# Shaping a minibinder against maltose O-acetyltransferase

The target was a maltose O-acetyltransferase from Actinomycetota, an enzyme that transfers acetyl groups to sugars. The site spanned strands and loops, where exposed aromatic and aliphatic side chains lay among charged ones.

Target sequence: MRREGLCAACNAAKTVDERQSILEQLLGSVGELVRIRASFHCDYGYNIRLGNDTFVDFGAVFLDVAPITIGAHVRIGPNVQLLTPVPELDAERRRAGWSKALPITIGDNVWLGGGVIVCPGVNIGENTVVGAGAVVTKDLPPGVLGLGSPARVIRKLS

Starting binder, 75 residues: RTALYAEYKVILEQSDDAFGVFDEYLADATPTLLRLLDNADDDDDDAEEELEEILDDFEEMYELYQRLDAARRAQ

Here is the predicted structure of the unmutated complex.
Amino acid sequence: MRREGLCAACNAAKTVDERQSILEQLLGSVGELVRIRASFHCDYGYNIRLGNDTFVDFGAVFLDVAPITIGAHVRIGPNVQLLTPVPELDAERRRAGWSKALPITIGDNVWLGGGVIVCPGVNIGENTVVGAGAVVTKDLPPGVLGLGSPARVIRKLS
Amino acid sequence: RTALYAEYKVILEQSDDAFGVFDEYLADATPTLLRLLDNADDDDDDAEEELEEILDDFEEMYELYQRLDAARRAQ
């Protein structure tokens, strides 16, 4: 079954059980008690790994040209984008079709607020909360509140 | 306590969608936090005090969410 058909079927699924079955075929790995609300979009699917009890709200875009690894108990708000493709900044290489992608890693028990954008190559440490609308351009350490565009560490969470 | 905290605490305790409620709280609190961060950088003592109050409220709301979520999921 082709990836294109699985993405469309996932978004058209009418029950939680139907969607879960399709996600297990689409994604590289899916832990127990994972929920993803429609709509959900990805490039390949098989480069995406989700840990147990992770929730992904509406409108997620996971561009998994490189691996996207998401831990357990992660909460991802609506319209979050995880973007592994890196645009080639050299105009000649871009015209020649050169591109690359860098992986994204999200630790356990991370909260990504609605509308968050995570840039290529970013690692977000466990227990970190990222405020709504933030653009995460660099790694965030574990256990912090990050806000803004670009995201900056605001407070260490207890 | 801020008024925002008081409002969302009630909603969170009564809702069966804790994820949605807390996400909305985070979205509502974020612009104020960013504005106060800018003002605190300008040596505005009132802004710094308000910033700390809102950050304390945020941590308490997040802890409340975590307790409610854990209780509902029965870990």

Binder helices 2 and 3 covered target F55, W111, V129, L145, L147 and I154, and formed salt bridges with target D53, R75 and R155. Each mutant was made from the best design so far, called the parent. All structures and binding changes reflected a model's predictions for each variant, not measurements.

## 1. F19L, A27S, E59G and R73Y

With F19L, A27S, E59G and R73Y applied, predicted binding was reduced. In the parent, F19 lay against target F55 and R75, A27 grazed target A132, and E59 and R73 formed salt bridges with target R155 and D53, respectively. The mutant could not be placed reliably. Losing a ring and two charges plausibly hurt, but no single mutation could be blamed.

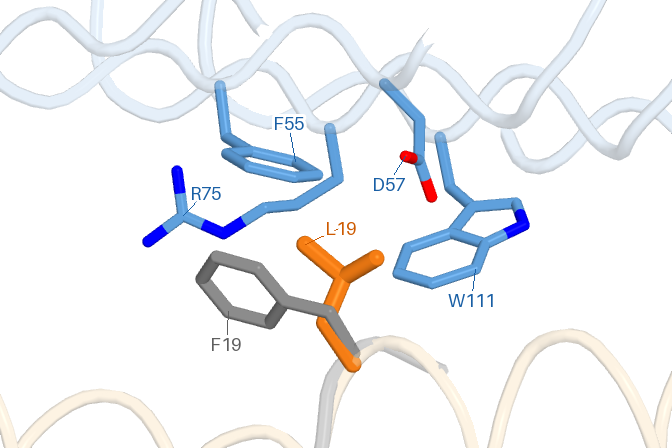
F19L near target F55, R75 and W111, with the old side chain gray, the new one orange and target residues blue. Throughout, dashed lines are the polar contacts of just the one model drawn; the text goes by what most predictions agree on, which may be fewer bonds.

## 2. L26N

The binder was altered by L26N, and its modelled grip stayed about as it was. Leucine, on helix 2, had touched target W111 and G131. Asparagine kept G131 and hydrogen-bonded to the backbone of target A132, perhaps offsetting the lost packing. The parent was retained.

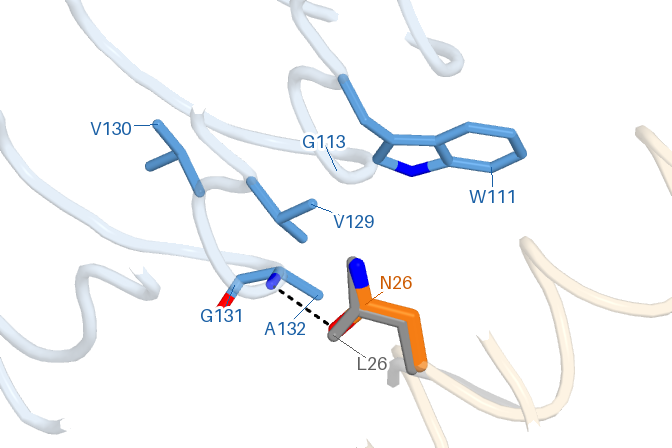
L26N beside target W111, G131 and A132.

## 3. L55D

Adding L55D was predicted to weaken binding, and it was dropped. From helix 3, leucine had rested on target I154 and R155, whereas the mutant had no dependable binding geometry. A short, charged side chain probably suited this nonpolar contact poorly, despite the nearby arginine.

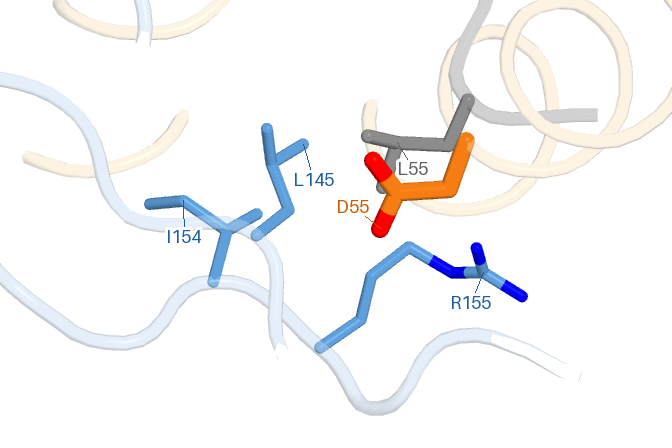
L55D beside target L145, I154 and R155.

## 4. R73K

Carrying R73K, the binder was expected to bind much as before. Lysine preserved the salt bridge from helix 3 to target D53 and remained near the like charge of target R75. The two basic side chains seemed interchangeable, and arginine stayed.

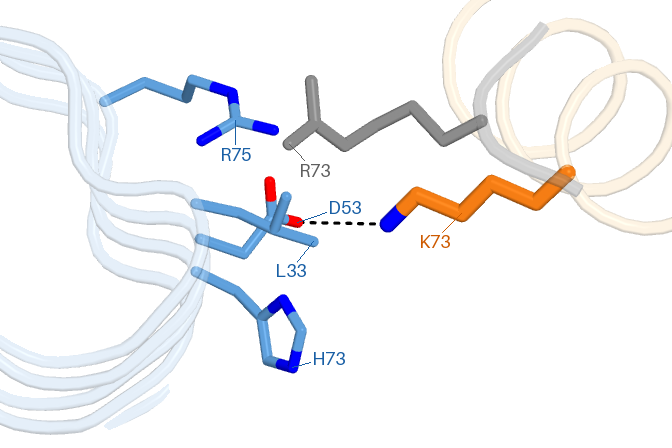
R73K near target D53, H73 and R75.

## 5. L26Q

The L26Q mutant was computed to bind about as strongly as the parent and was not adopted. Glutamine exchanged leucine's contacts with target W111 and G131 for packing and a backbone hydrogen bond at target A132. Both amides were thus tolerated here, possibly because the backbone offered a polar partner.

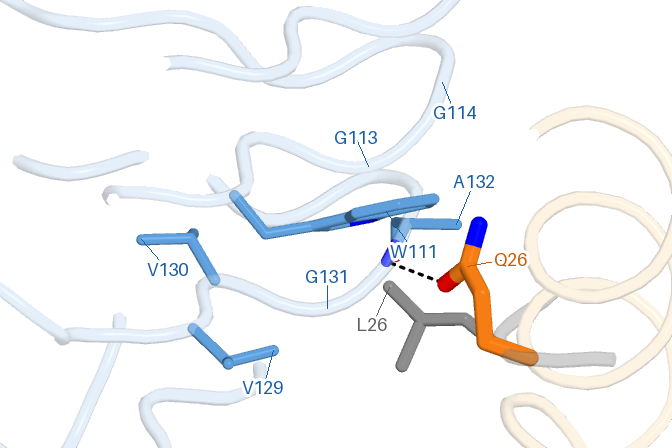
L26Q beside target W111, G131 and A132.

## 6. F19L, F22W, D56N and Q75N

With F19L, F22W, D56N and Q75N applied, modelled binding fell, and the parent stood. Binder F19 had contacted target F55 and R75, F22 had met target W111, and D56 had paired with target R155. Binder Q75, in a loop, had no lasting partner. The mutant's placement was uncertain, so altered packing could not be separated from lost charge.

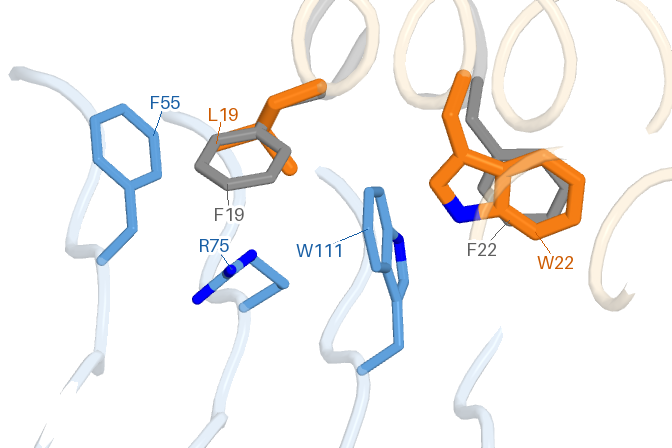
F19L and F22W near target F55, R75 and W111.

## 7. F19E, L34S, F58V and E59Y

The binder was altered by F19E, L34S, F58V and E59Y, and its predicted grip loosened greatly. Besides F19's packing and E59's salt bridge, these mutations put at risk L34's contacts with target L147 and G148, and F58's with target V129 and L145. No trustworthy complex emerged, probably because both helices lost nonpolar surface. The set was discarded.

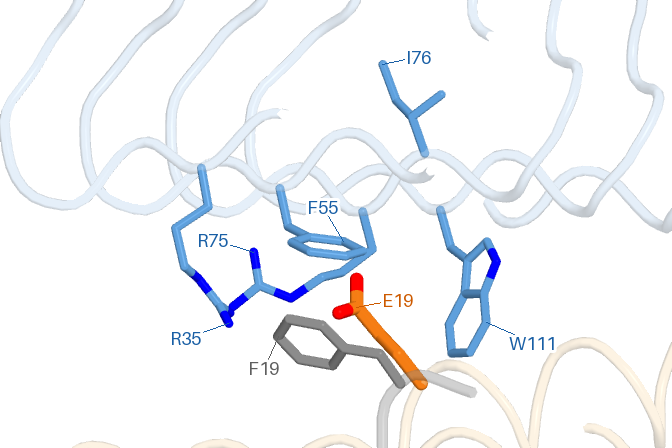
F19E near target F55, R75 and W111.

## 8. F19Y

Adding F19Y was predicted to make binding much tighter. Tyrosine kept the helix 2 ring against target F55 and R75, added packing with target D57 and W111, and hydrogen-bonded to D57. Its hydroxyl likely gave the carboxylate a partner without sacrificing aromatic contact. The salt bridge to target D53 also passed from binder R73 to R72, although that switch had accompanied L26N without net benefit. This mutant became the parent.

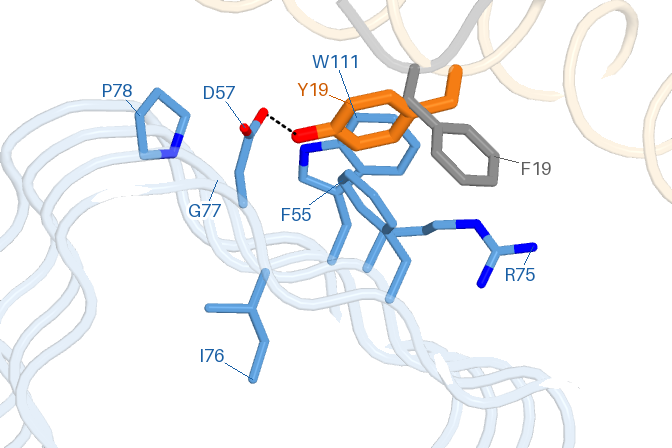
F19Y among target F55, D57, R75 and W111.

## 9. L33G, E52D, L55Y and E59W

Carrying L33G, E52D, L55Y and E59W, the binder was expected to bind far less readily. Glycine only brushed target L147, where leucine had packed. Binder D52 reached target K156, L157 and S158, Y55 met target I154 and K156, and W59 lay on target V129 and V144. Salt bridges from binder positions 52, 56 and 59 to target R155 all vanished. The new contacts apparently could not compensate, and none of the mutations was kept.

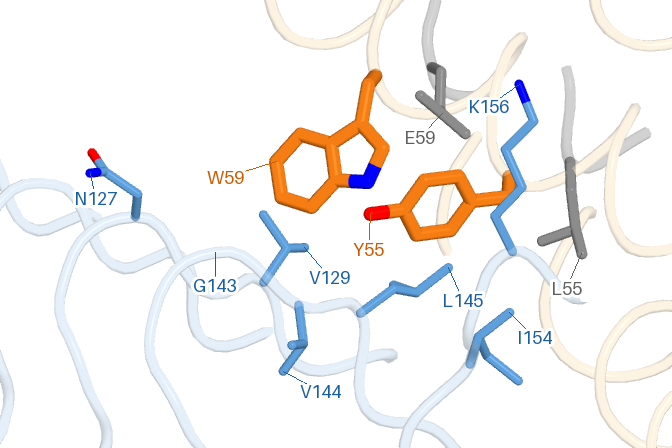
E59W and L55Y near target V129, V144, I154 and K156.

## 10. L37F

The L37F mutant was computed to bind about as strongly as the parent. Leucine, on helix 2, had touched target L147 and I154, while phenylalanine touched only I154. Elsewhere, binder D38 replaced D41 in pairing with target R152. The extra bulk brought no evident advantage, so leucine remained.

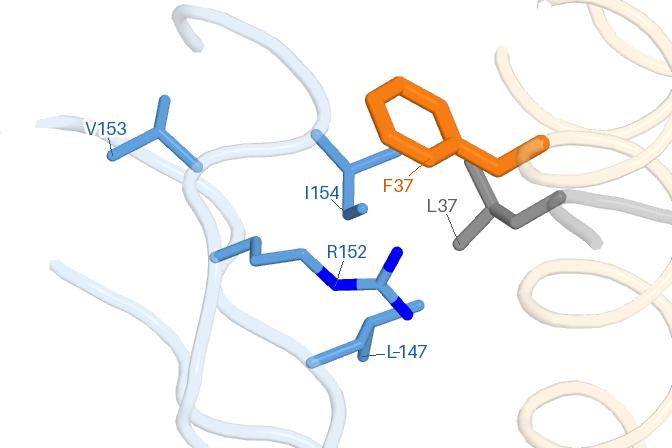
L37F beside target L147, R152 and I154.

## 11. Y62W

With Y62W applied, predicted binding was enhanced. Tryptophan, on helix 3, retained tyrosine's contacts with target V129 and L157 and also reached target W111. The larger ring probably covered this hydrophobic surface more fully. Binder Q66 and R73 also gained hydrogen bonds to target N109 and H73, respectively. Y62W joined F19Y in the parent.

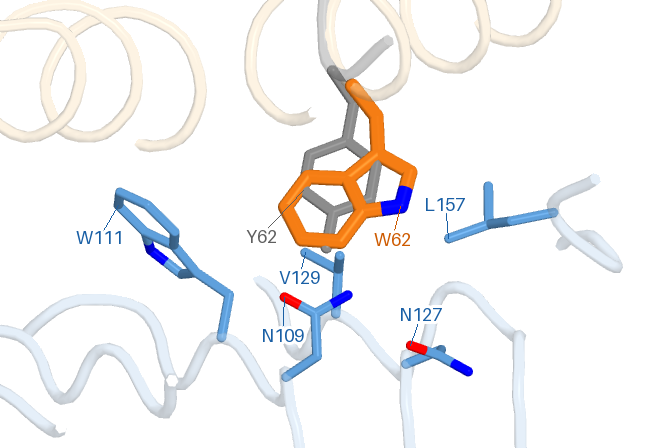
Y62W among target N109, W111, V129 and L157.

## 12. D23S

The binder was altered by D23S, leaving its modelled grip essentially unchanged. Both aspartate and serine leaned on target W111 from helix 2, suggesting that this contact needed no charge. The mutation was not carried forward.

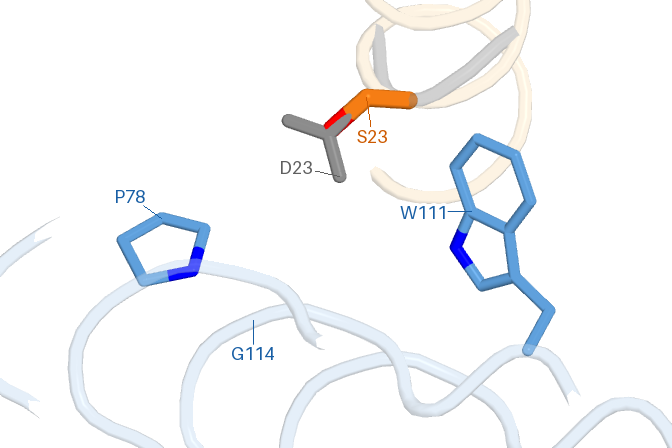
D23S near target P78, W111 and G114.

## 13. F22Q

Adding F22Q was predicted to make binding much weaker, so phenylalanine stayed. Both residues touched target W111 from helix 2, and the contacts alone did not explain the loss. Plausibly, a flexible polar amide could not replace the hydrophobic packing of one ring against another.

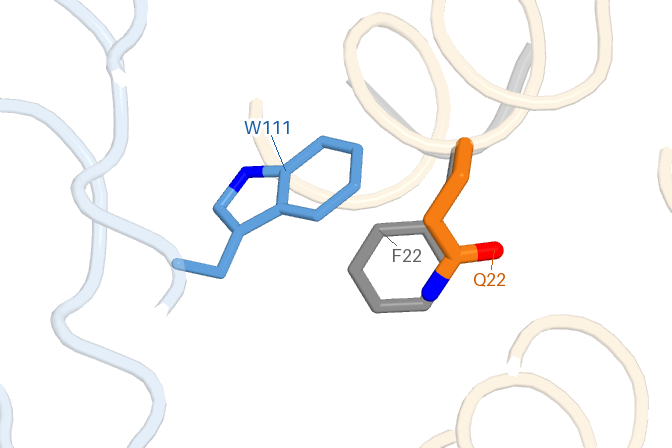
F22Q beside target W111.

## 14. R35K

Carrying R35K, the binder was expected to bind as before. Neither side chain at this helix 2 position made persistent contact with the target, and the charge was conserved. The parent was unchanged.

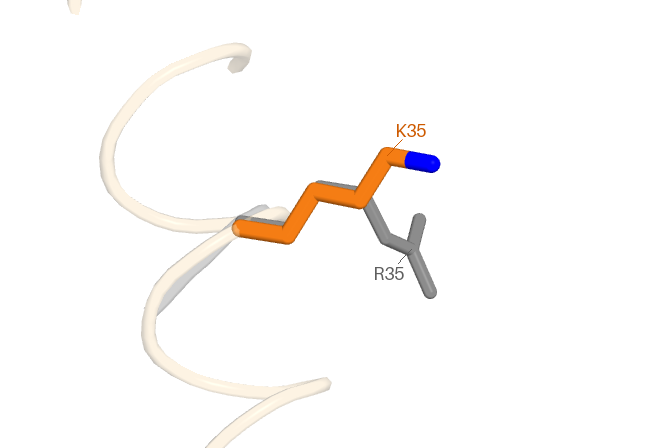
R35K, with no target residue near enough to be drawn.

## 15. D41K

The D41K mutant was computed to bind about as strongly as the parent and was not kept. Aspartate, on helix 2, had formed a salt bridge with target R152, while lysine placed a like charge beside it. Tolerance of this reversal suggested that the bridge contributed little, as is common for ion pairs exposed to water.

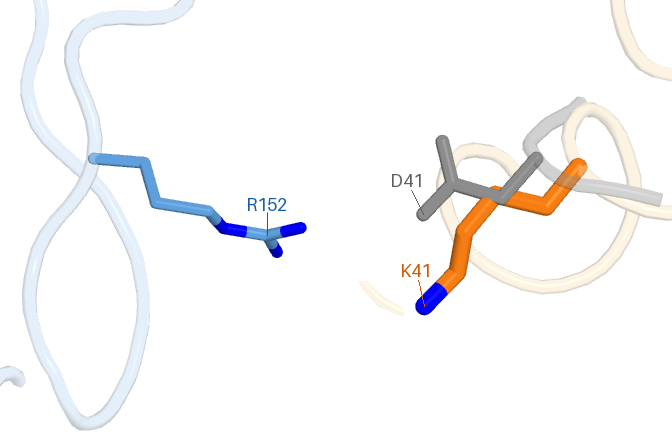
D41K beside target R152.

## 16. A6K, I11K, N39E and E52D

With A6K, I11K, N39E and E52D applied, predicted binding was enhanced, and all four were kept. Positions 6 and 11 on helix 1 and 39 on helix 2 had no stable target contact before or after. On helix 3, D52 preserved glutamate's salt bridge with target R155. Binder Y19 regained packing with target D57, and L37 with target L147, but these small shifts did not clearly explain the gain, and no single mutation could be credited.

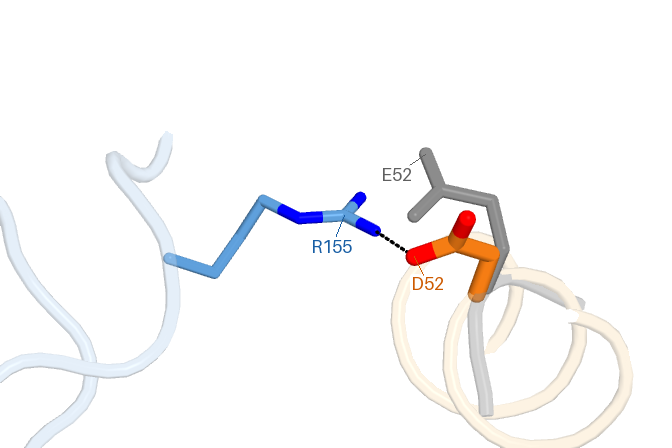
E52D beside target R155.

## What the target wanted from a binder

The best design carried A6K, I11K, F19Y, N39E, E52D and Y62W. Its interface was modelled with confidence, and its predicted binding was far better than that of the starting binder.

Final sequence: RTALYKEYKVKLEQSDDAYGVFDEYLADATPTLLRLLDEADDDDDDAEEELDEILDDFEEMWELYQRLDAARRAQ

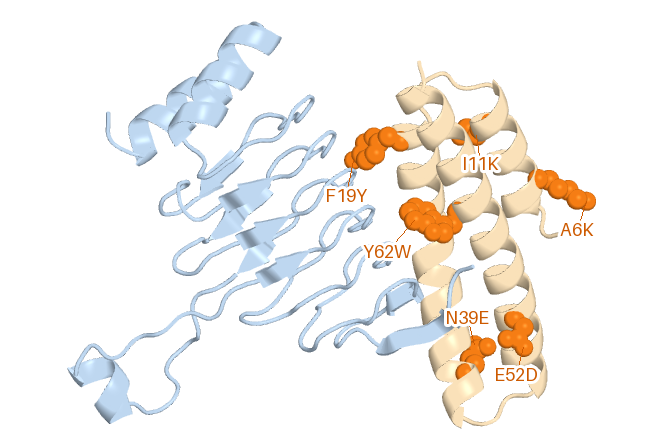
The final complex, with the target pale blue, the binder pale orange and side chains that differ from the start as orange spheres.

The predictions favored aromatic side chains around target W111: tyrosine at binder position 19, which also hydrogen-bonded to target D57, phenylalanine at 22 and tryptophan at 62. They also favored leucine over aspartate at binder position 55, against target I154.

Binder L33, L34 and F58 extended the nonpolar face, and acidic residues at 52, 56 and 59 paired with target R155. Keeping that chemistry appeared favorable, although these positions were changed only in groups. Binder positions 23, 26, 35, 37, 41 and 73 tolerated the single substitutions tried, without clear gain.

The predictions argued against glutamine at binder position 22, a negative charge at 55, and combinations that stripped away hydrophobic packing or the acidic partners of target R155.